Engineer: How does a binder grip a surface that mixes greasy side chains with long, charged arginines and small polar groups? That is the problem at this site on an AAA+ ATPase domain-containing protein from Chloroflexota.

Target sequence: MSLYVTWINLIKERADENWLTDSQREVYERILSSWKSHSFINLYGPSGSGKTFIARLLAKKHGYSYTHDLEQSPQGAKHVILDDAQYTRMLRPIARRLSLGRVLLITHSAVSEAMPKVALELNDKDVRQFLATLSNHCDIVFTQTIPEGKDLAEIIRKEVIMQGESHVHQ

Starting binder, 86 residues: MDKEIEETRNYLEELLEELLKKVEKGLSLKSFKMFAKEFGDVLLIDFIETQKEEGIDDEERVEEAKKMIEKMISEFVKLAEKIIKR

Backbone model:
Amino acid sequence: MSLYVTWINLIKERADENWLTDSQREVYERILSSWKSHSFINLYGPSGSGKTFIARLLAKKHGYSYTHDLEQSPQGAKHVILDDAQYTRMLRPIARRLSLGRVLLITHSAVSEAMPKVALELNDKDVRQFLATLSNHCDIVFTQTIPEGKDLAEIIRKEVIMQGESHVHQ
Amino acid sequence: MDKEIEETRNYLEELLEELLKKVEKGLSLKSFKMFAKEFGDVLLIDFIETQKEEGIDDEERVEEAKKMIEKMISEFVKLAEKIIKR
């Protein structure tokens, strides 16, 4: 198992609500509060911003049903997360679901200006918070002092490569 | 009536009829209006995306679908109001 997969599995195993960066927490709380006014919410943003991390945390802590295919989710589930790049095929099933419960649709770009939506984008402070979390909770200490970019998965991959190079020079 | 507009209308009608039954069981008018609007918004997106996949970009057709959706929701809101006032 690669070091990258080892670190990702460790993160998934240990993740908790107190791991959310400031921007991720704001989005998480907006989602939880928005159900008072809406049955549909579109969470969107660039790859590696933590959309799936938020989704898995909602599933774990609030009992949401996470799926890539709406038809595989239990009919009785009150909250369904649909994480599907091909969401347009699911629009009529989504509409029918809204009379039964609530749908959180995860996409890269907003699906509509008219529909309730929440953007997730990270800043440099979010990245620093993420690195501190990995150090404190997973004993993953980055050799990079200031990683480039805001795609957390890519930041982890680059660090795996750098640590492999450091081991070779030992 | 356009075949795709008719299909959208029939699907929306099914959703609104199911929702109306929930008003009989205590769903508030506020919640009914919220769900009805959400049905309409999602189905309009579906209509637009289906048109794109067919290579069609017809704004008048989209406006016709939108007007049909708004009219149907308005009619069902009146039905929900009658049930609540009983």
């Amino acid at each position: 198992m690669s070091l990258y997969v080892t670190w990702i599995n460790l993160i998934k195993e240990r993740a908790d609500e107190n791991w959310l960066t400031d921007s991720q927490r704001e989005v998480y709380e907006r989602i939880l509060s928005s159900w008072k006014s809406h049955s549909f919410i579109n969470l969107y943003g660039p790859s590696g911003s933590g959309k799936t991390f938020i989704a898995r945390l909602l599933a774990k802590k609030h009992g949401y049903s996470y799926t890539h295919d709406l038809e595989q989710s239990p009919q009785g589930a009150k909250h369904v997360i649909l994480d599907d790049a091909q969401y347009t095929r699911m629009l009529r099933p989504i509409a029918r679901r809204l009379s039964l419960g609530r749908v959180l649709l995860i996409t890269h770009s907003a699906v509509s200006e008219a529909m309730p939506k929440v953007a997730l984008e990270l800043n440099d402070k979010d990245v620093r918070q993420f690195l501190a979390t990995l150090s404190n909770h997973c004993d993953i200490v980055f050799t990079q002092t200031i990683p480039e970019g805001k795609d957390l998965a890519e930041i982890i991959r680059k660090e795996v490569i750098m640590q492999g190079e450091s081991h070779v020079h030992q | 009536m356009d075949k795709e507009i008719e299909e959208t209308r029939n699907y929306l009608e099914e959703l609104l009829e199911e929702l109306l039954k929930k008003v009989e069981k205590g769903l508030s008018l506020k919640s009914f209006k919220m769900f009805a609007k959400e049905f309409g918004d999602v189905l309009l997106i579906d209509f637009i995306e289906t048109q794109k996949e067919e290579g069609i970009d017809d704004e008048e057709r989209v406006e016709e679908a939108k007007k049909m959706i708004e009219k149907m929701i308005s009619e069902f809101v009146k039905l929900a109001e009658k049930i609540i006032k009983r």

Analyst: The binder meets it with two helices. Helix 1 mainly faces target R92 and R96, while helix 2 runs across target S39, L91, A95, L98 and M115. All structures and binding outcomes here are computed, not measured.

Engineer: Binder E7, on helix 1, only grazes target R92. Should the E7→Q variant bind worse than the starting design?

Analyst: Yes, it is predicted to bind far worse. Q7 grazes R92 too, so the contacts do not explain the drop. Losing negative charge near an arginine may matter.

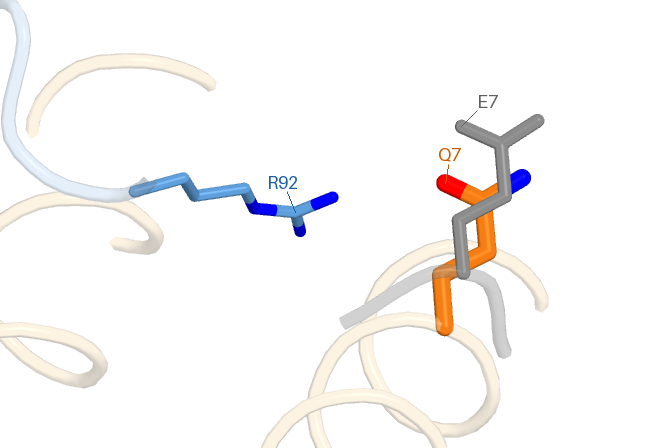
E7→Q beside target R92, with the old side chain gray, the new one orange and target residues blue. Dashes in these pictures mark polar contacts in a single prediction; a bond that most other predictions lack is treated as absent in the text.

Engineer: On helix 2, M34 brushes target S37, H38 and S39, F39 rests on target A95 and S99, and E49 on target T88. Do M34→L, F39→M and E49→W improve recognition?

Analyst: No, predicted recognition worsens sharply. No reliable pose emerges, and the three changes cannot be separated.

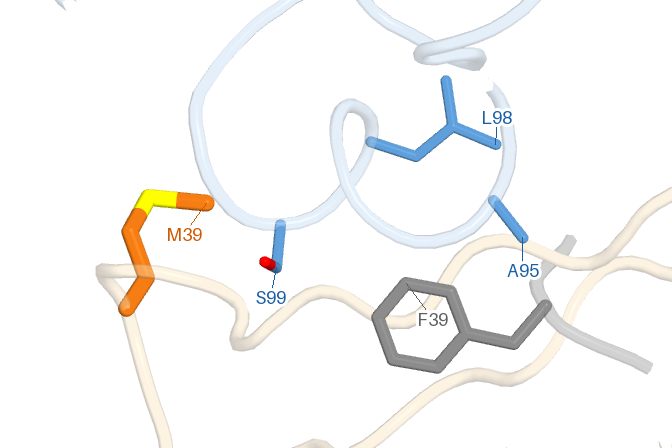
F39→M laid onto the earlier pose, with target A95, L98 and S99.

Engineer: Binder Y11 lies against target R92 and hydrogen-bonds to its backbone and to target R96. Which way does Y11→F shift affinity?

Analyst: Upward, by prediction, so this becomes the running best. F11 lies against both arginines, although the hydrogen bonds go, as does binder E18's salt bridge to R96. An arginine's long stem and flat tip can accommodate a ring, and that packing seems more valuable than the hydroxyl.

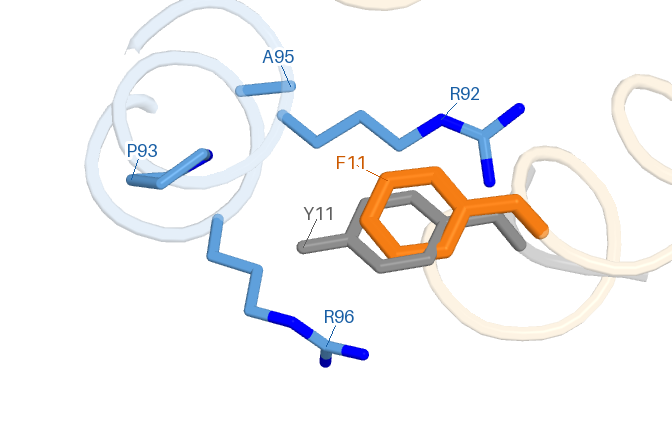
Y11→F among target R92, P93, A95 and R96.

Engineer: F11 now touches those arginines, F39 touches target L98 and S99, and D46 on helix 2 meets target L91 and pairs with R92. With F11→Q, F39→V and D46→W, would binding strengthen?

Analyst: No, it is expected to weaken. Q11 hydrogen-bonds to R92 but leaves R96, V39 hardly reaches the target, and W46 keeps contact without the salt bridge. Binder E7 and E18 gain salt bridges, apparently too little compensation.

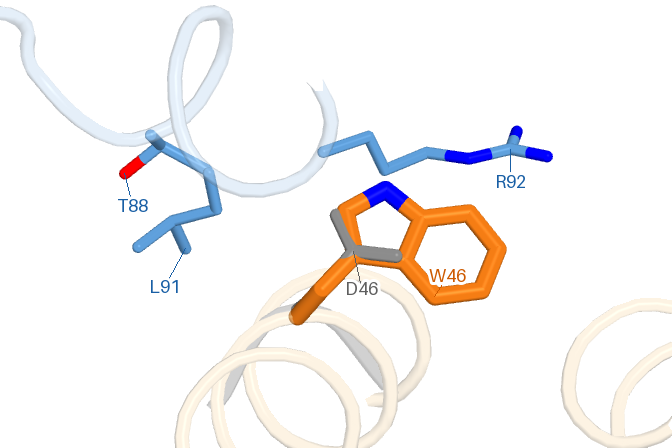
D46→W beside target T88, L91 and R92.

Engineer: Binder K22, on helix 1, hydrogen-bonds to target S99. Binder E38, on helix 2, lies against target H38 and hydrogen-bonds to target S39. How does K22→Q with E38→H rank against the running best?

Analyst: Far below it in predicted binding, with no dependable pose. Either change could disrupt those hydrogen bonds.

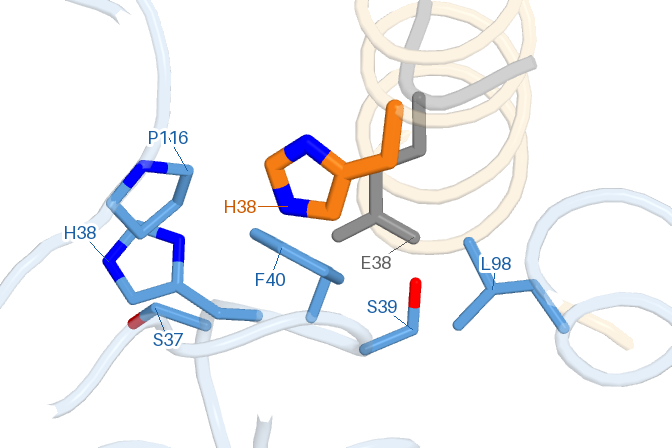
E38→H near target S37, H38, S39 and F40.

Engineer: Should F11→E, replacing the ring against target R92 and R96, bind worse than the running best?

Analyst: Yes, much worse in the prediction. E11 forms a salt bridge with R96, but the ring's packing disappears, along with several helix 2 contacts. Complementary charge appears to be a poor substitute for that broad surface.

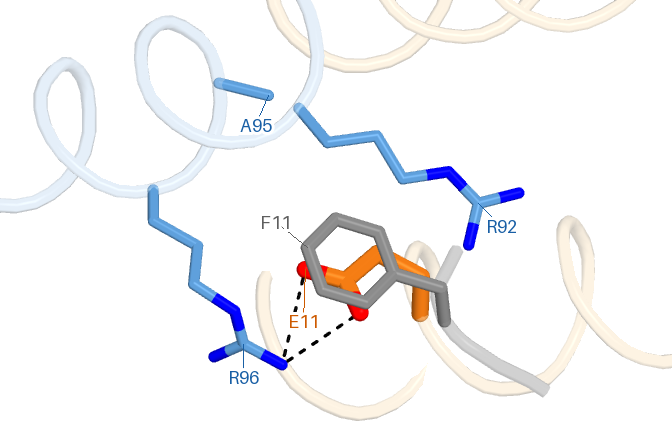
F11→E with target R92, A95 and R96.

Engineer: On helix 1, E4 forms a salt bridge with target R92, and E14 with target R96. Do E4→M and E14→L improve recognition?

Analyst: No, modelled recognition falls steeply and the pose is uncertain. Removing two partners for the arginines is a plausible cause.

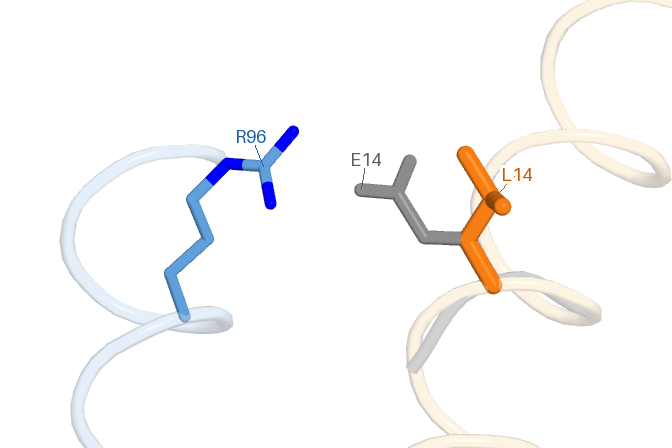
E14→L laid onto the earlier pose, beside target R96.

Engineer: Binder K22 and E38 hydrogen-bond to target S99 and S39, respectively. Predict how K22→F with E38→Q shifts affinity.

Analyst: Downward; a large drop is likely. Q38 keeps the glutamate's contacts, whereas F22 cannot make the hydrogen bonds and scarcely meets S99. That casts suspicion on K22→F without isolating it.

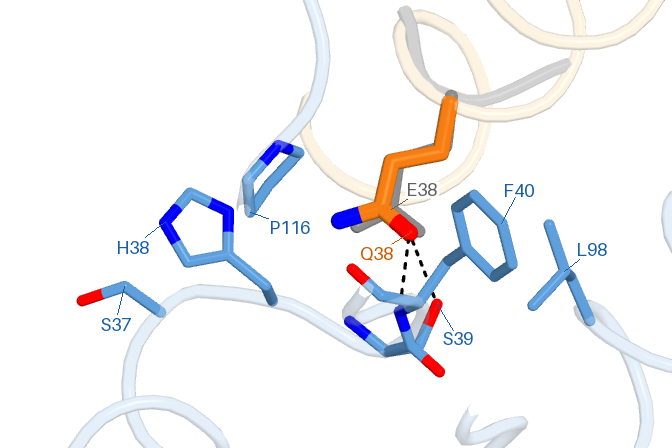
E38→Q near target S37, H38, S39 and F40.

Engineer: F11 covers the target arginines, and D46 contacts target L91 and R92. Would F11→W with D46→M strengthen binding?

Analyst: No, it is predicted to weaken greatly, leaving no trustworthy pose. The larger ring may fit badly, or the missing salt bridge may be responsible.

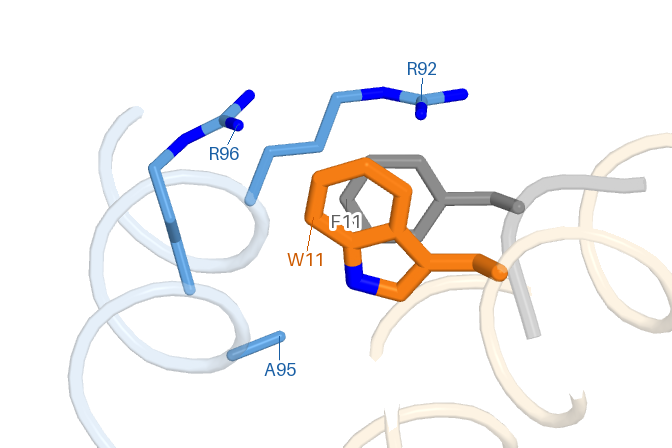
F11→W with target R92, A95 and R96.

Engineer: Where does F11→R with E49→P rank, given that those residues rest on the target arginines and target T88?

Analyst: Far below the running best in computed binding, with the pose unresolved. A third arginine could repel the target's pair, and proline could distort helix 2.

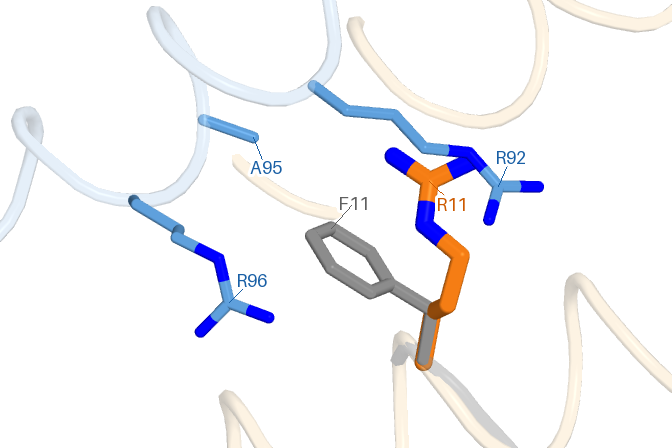
F11→R laid onto the earlier pose, with target R92, A95 and R96.

Engineer: Should E14→Y alone, replacing a salt-bridge partner of target R96, bind worse?

Analyst: Yes, far worse by prediction, and no convincing pose is found. This single change suggests that position 14 needs its charge, or cannot accommodate a ring.

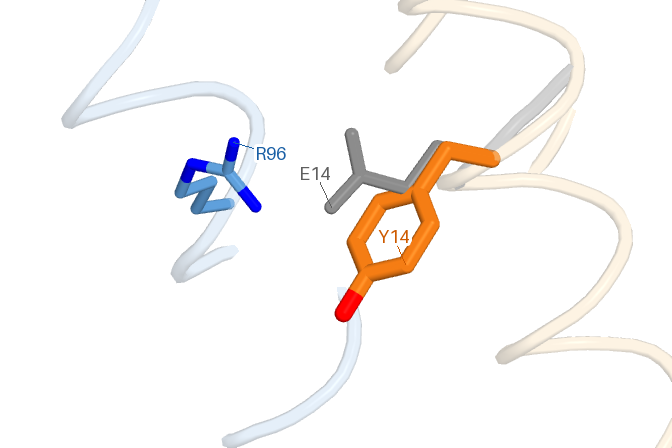
E14→Y laid onto the earlier pose, beside target R96.

Engineer: Binder F35, on helix 2, touches target S39, L98 and S99. N10 on helix 1 and L79 on helix 3 have no lasting target contact. Do N10→D, F35→I and L79→E improve recognition?

Analyst: Yes, predicted recognition improves, and all three enter the running best. I35 touches only L98, while D10 and E79 stay clear of the target. Binder E38 and F39 each lose a contact, so the contacts do not explain the gain. Added negative charge or a smaller side chain at 35 might help.

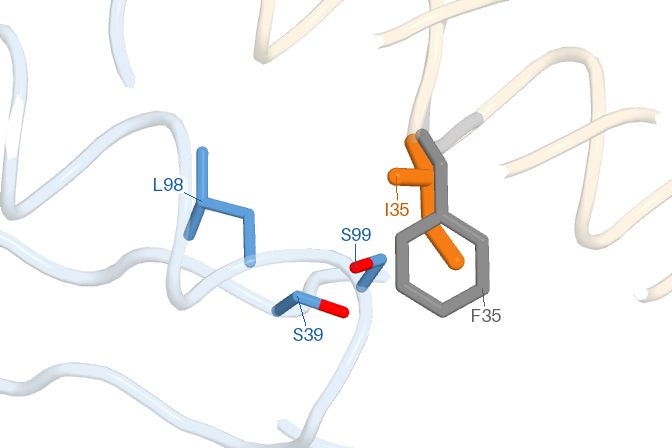
F35→I beside target S39, L98 and S99.

Engineer: E38 lies against target H38 and hydrogen-bonds to the target S39 backbone, while D41 on helix 2 touches target M115. Which way do E38→F and D41→L shift affinity?

Analyst: Steeply downward in the prediction, with no reliable pose. Phenylalanine cannot supply that hydrogen bond, though the two lost charges may also count.

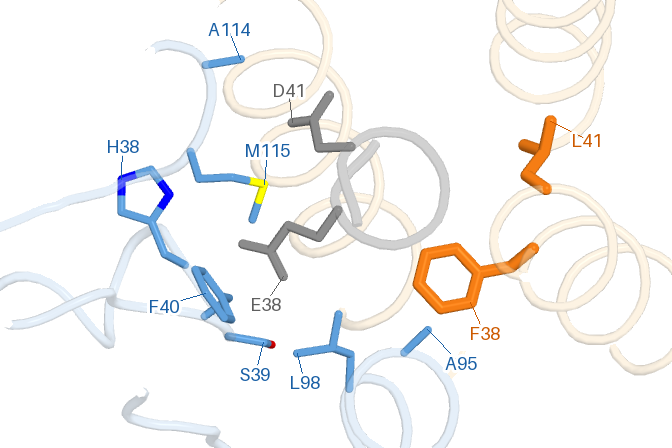
E38→F and D41→L laid onto the earlier pose, near target H38, S39, F40 and M115.

Engineer: L15 on helix 1 sits against target A95 and R96. On helix 2, L43 skims target R92 and A95, and D46 pairs with R92. Would L15→N, L43→A and D46→V strengthen binding?

Analyst: No, much weaker binding is expected, and the pose is unsettled. Shrinking the greasy surface and removing a salt bridge could both contribute.

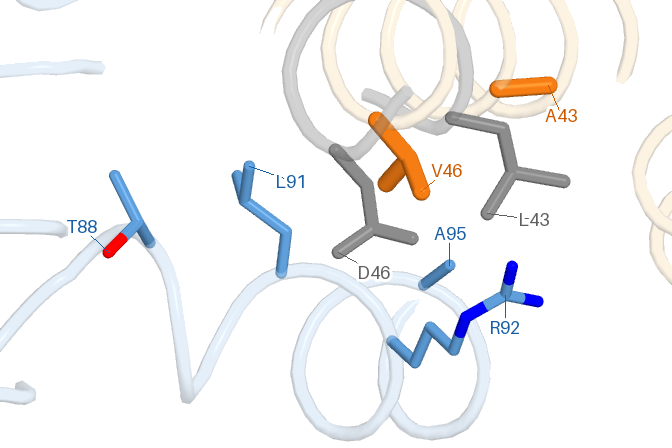
D46→V and L43→A with target T88, L91, R92 and A95.

Engineer: F11 covers the target arginines, E14 pairs with R96, and F39 now contacts target A95 and L98. How does the F11→N, E14→Q and F39→Y variant rank?

Analyst: Far below the running best in predicted binding, without a credible pose. R96 loses both its ring and its acid, which may suffice, so tyrosine at 39 cannot be judged separately.

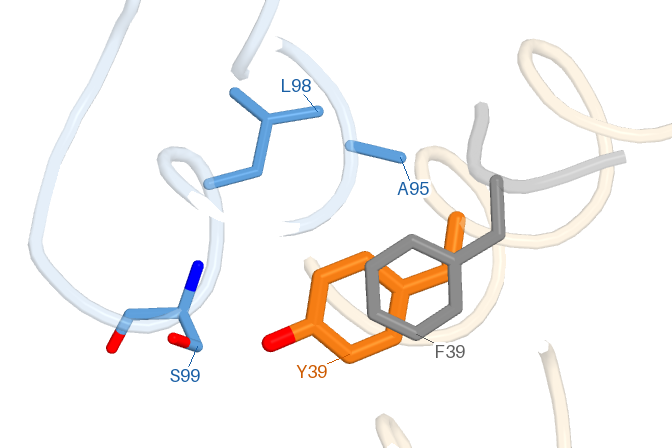
F39→Y beside target A95, L98 and S99.

Engineer: F39 contacts target A95 and L98, and I45 on helix 2 contacts target L91, S112 and M115. Should F39→Q with I45→L bind worse?

Analyst: No, it is predicted to bind better, and both changes join the running best. Q39 keeps L98 and adds hydrogen bonds to the A95 backbone and S99. L45 trades S112 for target V111. Each plausibly suits its surroundings, an amide by polar groups and a leucine by greasy ones, but neither earns sole credit.

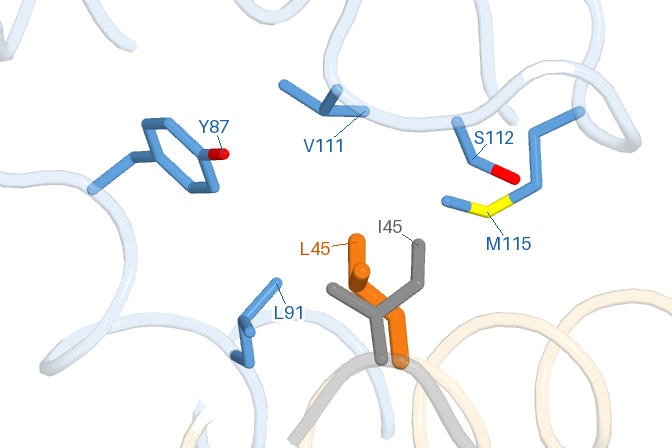
I45→L among target Y87, L91, V111, S112 and M115.

Engineer: Binder L19, on helix 1, just reaches target S99. E38 now hydrogen-bonds to target H38 and the backbone of target S39 and F40. Do L19→K and E38→Q improve recognition?

Analyst: No, predicted recognition is about the same, so neither is kept. K19 hydrogen-bonds to the S99 backbone, and Q38 preserves the glutamate's bonds. This suggests that hydrogen bonding matters more than charge at 38.

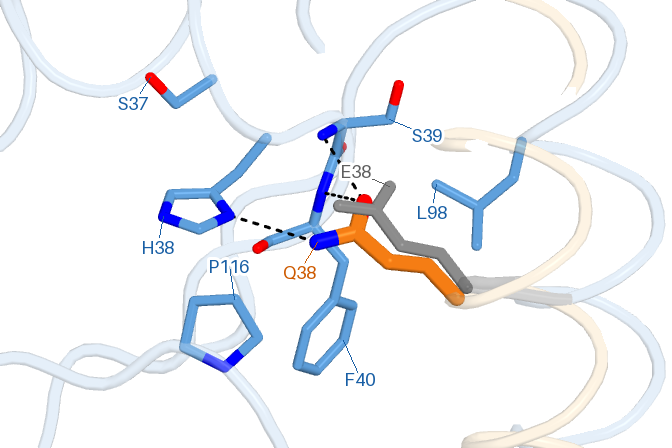
E38→Q near target S37, H38, S39 and F40.

Engineer: Which design is best overall?

Analyst: The one carrying N10→D, Y11→F, F35→I, F39→Q, I45→L and L79→E. It is predicted to bind far better than the start, with a confidently modelled interface.

Final sequence: MDKEIEETRDFLEELLEELLKKVEKGLSLKSFKMIAKEQGDVLLLDFIETQKEEGIDDEERVEEAKKMIEKMISEFVKEAEKIIKR

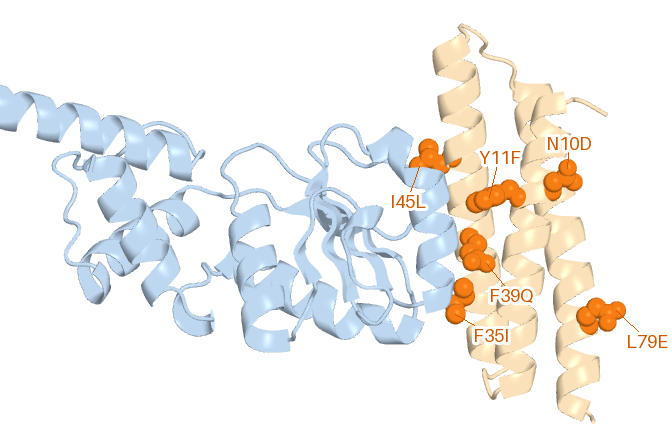
The final complex, with the target pale blue, the binder pale orange and changed side chains as orange spheres.

Engineer: What does this target want from a binder?

Analyst: The predictions favor phenylalanine at binder position 11 against target R92 and R96, flanked by acids at 7, 14 and 46. They favor aliphatic side chains at 15, 35, 42, 43 and 45 over target L91, I94, A95, L98, V111 and M115. At the polar edges, they favor glutamate or glutamine at 38 for the target's 38–40 loop, and glutamine at 39 and lysine at 22 near target S99. Many of these preferences rest on combined changes or contacts alone.

The predictions argue against trading the ring at 11 for a charged or polar side chain, removing acids near the arginines, or putting rings at 22 and 38. An extra salt bridge or hydrogen bond does not by itself promise better predicted binding.